# Changes to a nanobody against a HicB-like antitoxin

The target is the HicB-like antitoxin of toxin-antitoxin system domain-containing protein from Bacillota.

Target sequence: MNDNYTYPAIIDYNEEGFINIIFPDFDNAFTCVPKGEDYITAAQDVLALTINDIEESGSNLPEKTNVEKIEIRENQKIIYINVWMPYHRSQIKVVYVKKTLTIPTWIDELAKANNINFSATLVEAIKRKLSLR

Starting nanobody: EVQLVESGGGLVQPGGSLRLSCAASGFTLRKYMMSWVRQAPGKGLEWIGRIVFAGRTNYNPSLQSLVTISRDNSKNTLYLQMNSLRAEDTATYYCARVNMATVEYEYWGQGTTVTVSS

All structures and outcomes here are computed predictions, plausible but untested by experiment.

## Methionine 100 to alanine, alanine 101 to lysine

Both changes are in the binder's CDR3 (numbering is sequential along each chain). Met100 rests against the target's Asn28 and Phe30, while Ala101 has no lasting contact.

The mutant ranks better than the start, and both changes are kept. Ala100 still touches the same two residues, and Lys101 lies against target Pro24 and hydrogen bonds to its backbone. Lysine's long reach probably helps, though the two changes cannot be separated.

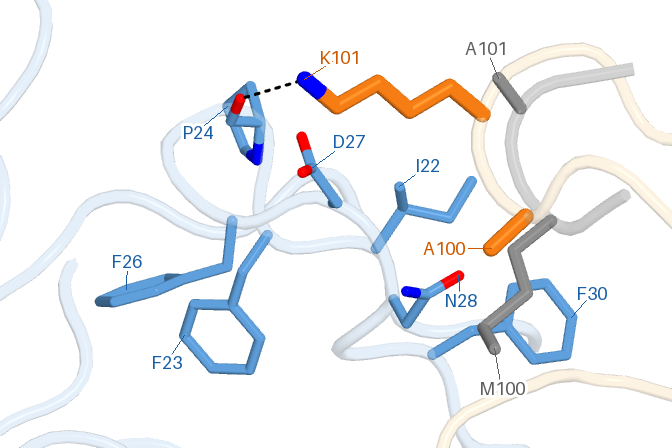
Methionine 100 to alanine and alanine 101 to lysine (old side chains gray, new orange) near target Pro24, Asn28 and Phe30 (blue). Here and below, any dashes link polar atoms that lie close in one sampled model; some don't hold up in repeat predictions, and the text doesn't count them.

## Arginine 50 to serine, alanine 100 to serine

Arg50 in CDR2 forms a salt bridge with the target's Glu15, hydrogen bonds to its Asn20 and touches its Phe30. Ala100 contacts target Asn28 and Phe30.

This pair ranks worse than the best design so far and is dropped. Ser50 has no stable partner and Ser100 keeps only Phe30. New contacts elsewhere, such as framework Trp47 against target Phe18, apparently do not make up the losses.

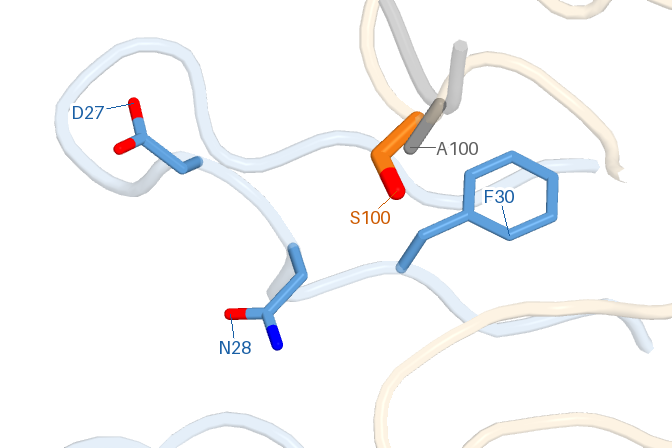
Alanine 100 to serine beside target Asp27, Asn28 and Phe30.

## Tyrosine 32 to isoleucine, arginine 50 to glycine

Tyr32 in CDR1 leans on target Asn28, and Arg50 again engages target Glu15, Asn20 and Phe30.

The ranking hardly moves, so neither change is kept. Ile32 only grazes Asn28, and Gly50 loses all three partners. However, binder Lys31 and Arg56 gain salt bridges to target Asp53 and Glu37, which may compensate. Arg50 thus looks replaceable in some settings, and its loss alone may not explain the previous result.

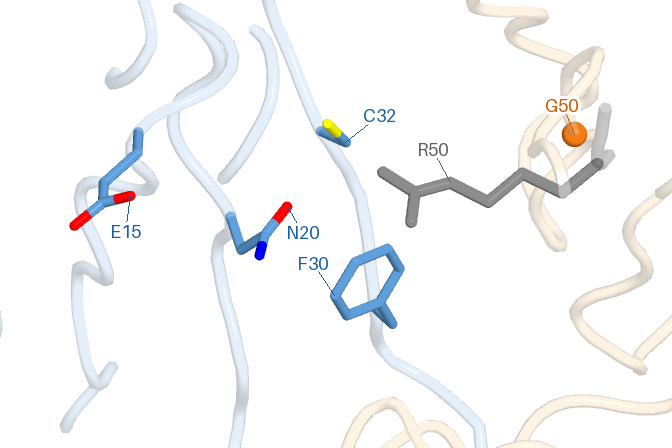
Arginine 50 to glycine near target Glu15, Asn20 and Phe30.

## Lysine 31 to glutamine, arginine 56 to tyrosine

Lys31 in CDR1 hydrogen bonds through its backbone to target Asn28. Arg56 in CDR2 brushes the target's Thr31, Cys32, Val33 and Ala42.

The mutant ranks worse and is set aside. Gln31 hydrogen bonds to target Asp53, and Tyr56 lies along target Cys32, Val33 and Pro34. These contacts do not explain the decline, but removing two positive charges near an acidic surface might.

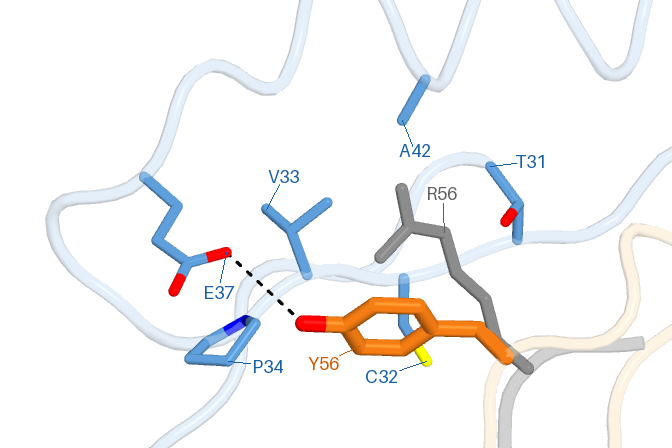
Arginine 56 to tyrosine beside target Cys32, Val33 and Pro34.

## Phenylalanine 53 to valine, alanine 100 to methionine

Phe53 in CDR2 sits against Val46, Leu49 and Thr50 on a target helix. Ala100, which touches target Asn28 and Phe30, returns to its starting identity.

The result ranks far worse and is discarded. The binder can no longer be placed reliably, so there are no new contacts to interpret. Since the start accommodates Met100, suspicion falls on valine, which may be too short to reach the helix.

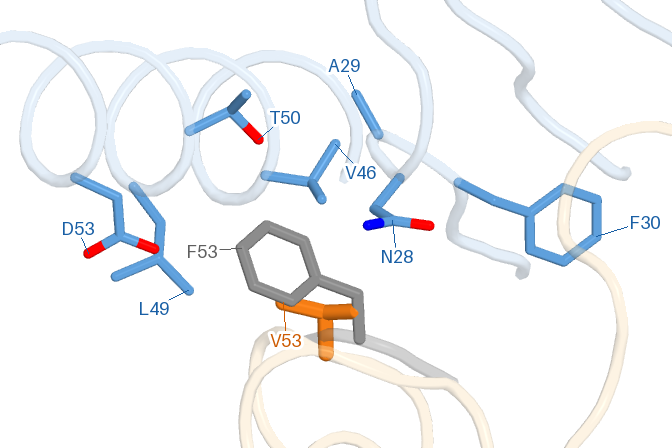
Phenylalanine 53 to valine with target Val46, Leu49 and Thr50.

## Arginine 30 to leucine, phenylalanine 53 to glycine

Arg30 in CDR1 makes a salt bridge with target Asp53, on the same helix that binder Phe53 touches.

This mutant also ranks far worse and is not kept. Its position on the target is uncertain. Leucine carries no charge and glycine has no side chain, so the binder plausibly loses two holds on the helix at once.

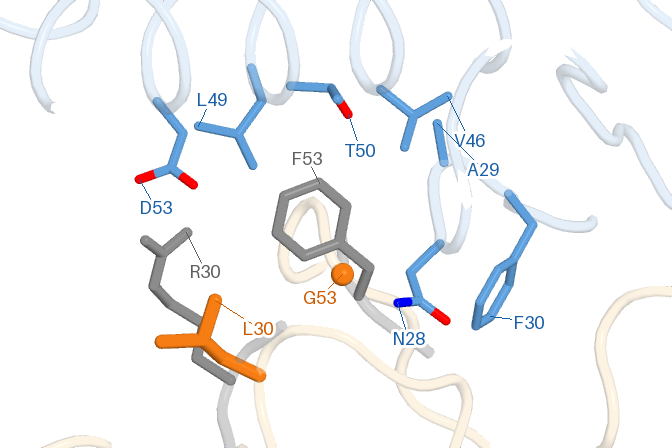
Arginine 30 to leucine and phenylalanine 53 to glycine with target Val46, Leu49, Thr50 and Asp53.

## Valine 52 to aspartate

Val52 in CDR2 contacts Phe30 and Thr31 on a target strand.

With aspartate the design ranks about the same, and valine stays. Asp52 touches Thr31 and hydrogen bonds to it but gives up Phe30, while binder Arg50 loses its bond to target Asn20. The gains and losses seem to cancel.

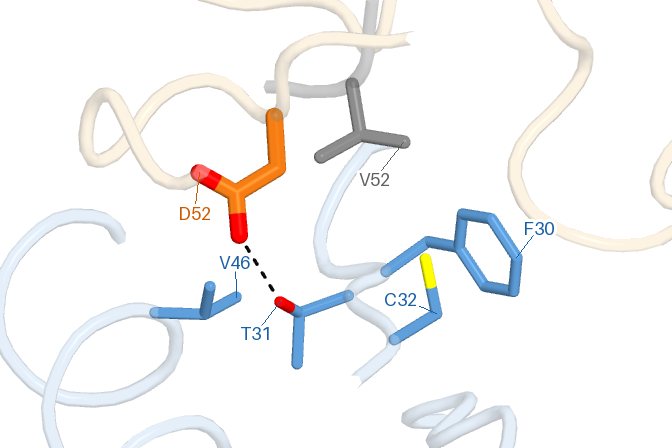
Valine 52 to aspartate beside target Phe30 and Thr31.

## Phenylalanine 53 to glutamine

This change replaces the CDR2 ring that lies against target Val46, Leu49 and Thr50.

Glutamine ranks better and joins the best design so far. It keeps contact with Val46 and adds a hydrogen bond to Thr50. Elsewhere, binder Asn58 gains target Cys32, and binder Ala100 loses target Phe30. An aromatic ring is evidently unnecessary here: glutamine probably offers the reach that valine and glycine lack, plus an amide suited to a partly polar site.

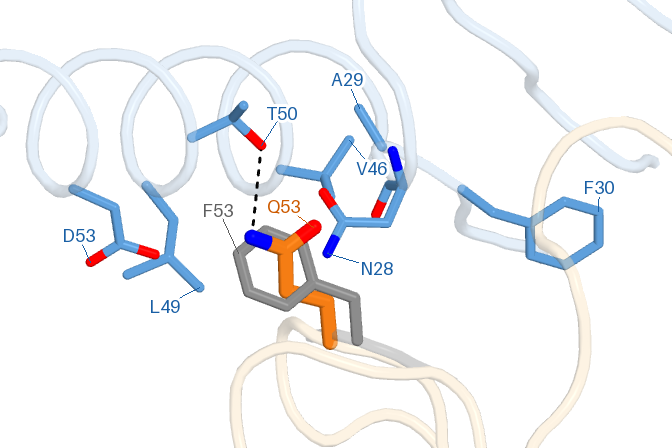
Phenylalanine 53 to glutamine near target Val46, Leu49 and Thr50.

## Methionine 33 to asparagine, alanine 54 to tyrosine

Met33 in CDR1 rests on target Phe30, and Ala54 in CDR2 just reaches target Leu49.

Together the changes rank far worse and are dropped. Asn33 keeps Phe30 and hydrogen bonds to target Asn28, while Tyr54 contacts Leu49 and bonds to target Asp53. But the binder shifts, and despite other gains its Arg30 loses the Asp53 salt bridge and its Gln53 and Lys101 lose packing. The bulky tyrosine may be displacing more valuable contacts.

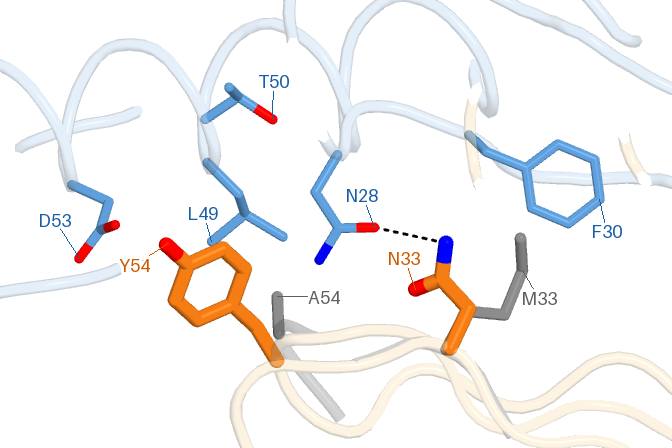
Methionine 33 to asparagine and alanine 54 to tyrosine near target Asn28, Phe30, Leu49 and Asp53, with the old binder laid onto the new pose.

## Arginine 30 to tyrosine

Here Arg30, the salt bridge partner of target Asp53, changes alone.

The mutant ranks far worse, so arginine remains. Tyr30 still hydrogen bonds to Asp53, but a neutral hydroxyl appears to be a poor substitute for a positive charge beside this carboxylate.

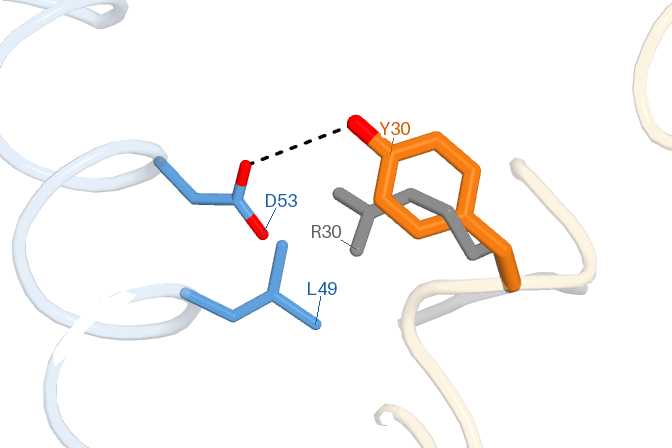
Arginine 30 to tyrosine beside target Leu49 and Asp53.

## Methionine 33 to valine, valine 52 to aspartate

The binder's Met33 and Val52 both touch target Phe30, and Val52 also touches target Thr31.

This combination ranks better, and both changes carry forward. Binder Val33 keeps Phe30, and Asp52 hydrogen bonds to Thr31. Binder Asn58 gains a bond to the backbone of target Cys32 and binder Val103 reaches Phe30, although Arg50 and Gln53 shed some contacts. Asp52 alone makes little difference in the earlier design, so the benefit may come from the smaller residue at 33, from the pairing, or from having Gln53 present.

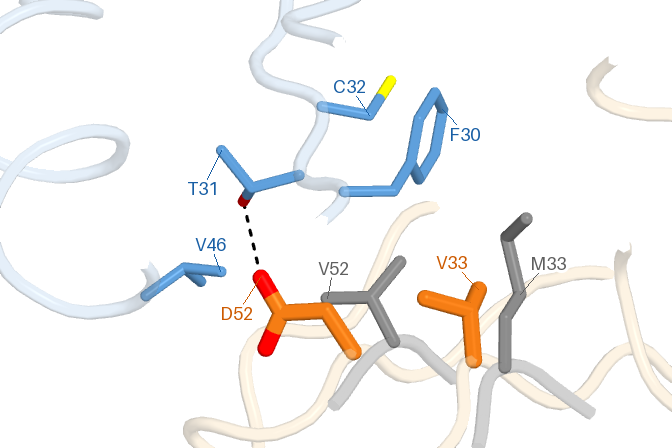
Methionine 33 to valine and valine 52 to aspartate near target Phe30, Thr31 and Cys32.

## Tyrosine 32 to phenylalanine, valine 103 to isoleucine

Binder Tyr32 contacts target Asn28, and Val103 in CDR3 contacts target Phe30.

The mutant ranks roughly level with the best design so far, which stands. Phe32 preserves the Asn28 contact, suggesting that the hydroxyl matters little. Ile103 adds target Asn20 and Ile22, but binder Gln53 loses a hydrogen bond to the Asn28 backbone, perhaps offsetting the extra packing.

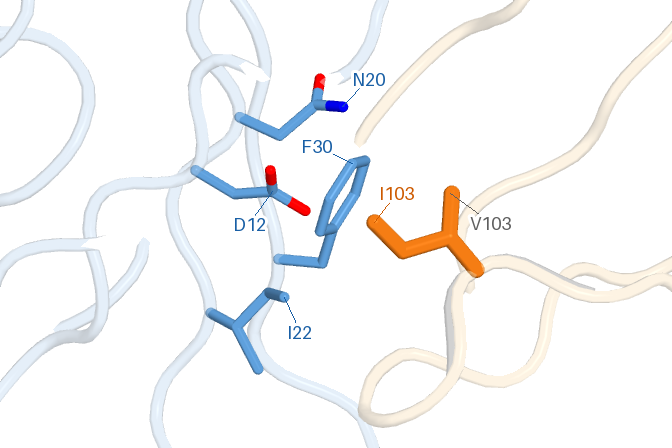
Valine 103 to isoleucine near target Asn20, Ile22 and Phe30.

## Arginine 56 to aspartate, asparagine 58 to methionine

In CDR2, Arg56 lies against target Val33 and Ala42. Asn58 touches target Phe18 and Cys32 and hydrogen bonds to the latter's backbone.

The pair ranks far worse and is rejected. Asp56 brings a negative charge close to target Asp45, and Met58 spreads over target Phe18, Cys32, Val33 and Pro34 without the backbone bond. Charge repulsion and the missing bond could both contribute.

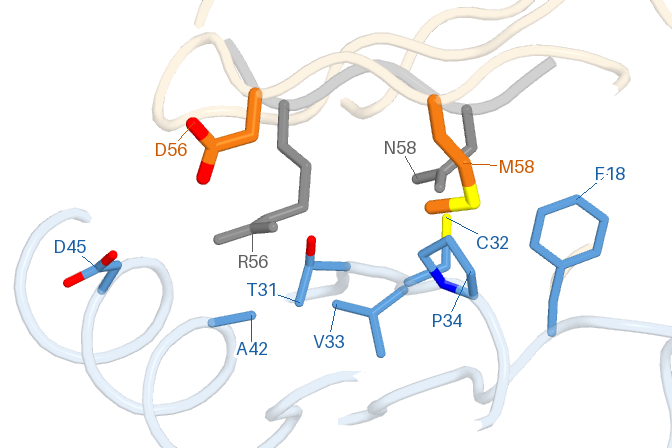
Arginine 56 to aspartate and asparagine 58 to methionine near target Phe18, Cys32 and Asp45.

## Valine 33 to leucine, alanine 54 to valine

Binder Val33 sits on target Phe30, while Ala54 skims target Val46 and Leu49.

The ranking is essentially unchanged, and neither change is adopted. Leu33 keeps Phe30, and Val54 fits against target Asp45, Val46 and Leu49. Binder Arg50 regains contacts as binder Lys31 loses its own, so the added bulk seems merely to redistribute the interactions.

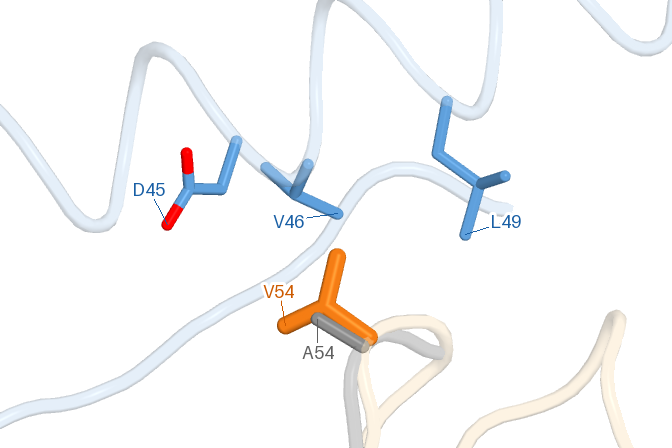
Alanine 54 to valine beside target Asp45, Val46 and Leu49.

## Arginine 30 to lysine, arginine 56 to tryptophan

Binder Arg30 pairs with target Asp53, and binder Arg56 touches target Val33 and Ala42.

This mutant ranks far worse and is not carried forward. Trp56 hydrogen bonds to target Asp45 and meets target Arg133, but Lys30 finds no steady partner. Charge alone may be insufficient at position 30 without arginine's longer, forked side chain, although the tryptophan could share the blame.

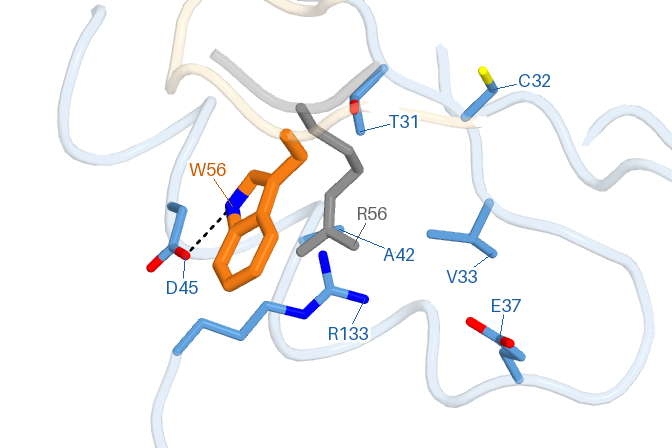
Arginine 56 to tryptophan near target Val33, Ala42, Asp45 and Arg133.

## The final design and what the target favors

The best design overall is: EVQLVESGGGLVQPGGSLRLSCAASGFTLRKYVMSWVRQAPGKGLEWIGRIDQAGRTNYNPSLQSLVTISRDNSKNTLYLQMNSLRAEDTATYYCARVNAKTVEYEYWGQGTTVTVSS

It ranks far better than the start and has a confidently predicted interface. It differs by Val33, Asp52, Gln53, Ala100 and Lys101.

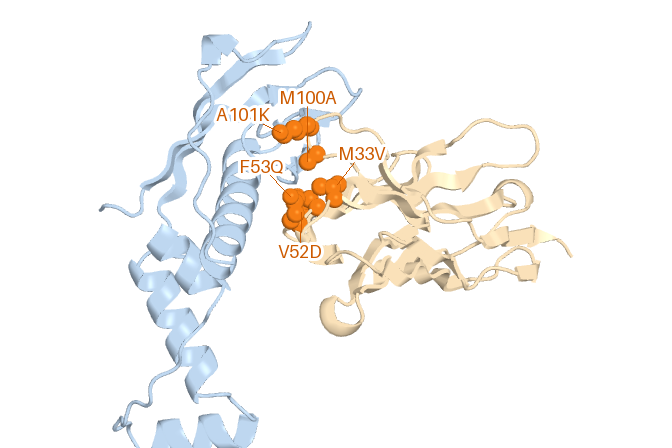
The final complex, with the target pale blue, the binder pale orange and side chains that differ from the start as orange spheres.

The predictions most clearly favor arginine at binder position 30, paired with target Asp53, and glutamine at 53, which in the final design hydrogen bonds to the backbone of target Asn28. They also favor Lys31, Arg56 and Lys101 against this acidic target, with Lys101 bridging to target Asp27, though that evidence comes from paired changes.

Compact hydrophobic residues at binder positions 33 and 103 cover target Phe30, while Ala100 and a ring at 32 meet target Asn28. The binder's short polar Asp52 and Asn58 hydrogen bond to the target strand at Thr31 and Cys32. Its Arg50 pairs with target Glu15 but appears less essential.

The predictions argue against replacing Arg30 and, less directly, against short side chains at 53, a large ring at 54, and an acidic or aromatic residue at 56. Modest extra hydrophobic bulk brings no clear gain, so the favored designs preserve the charge pairing and hydrogen bonds ahead of adding more packing.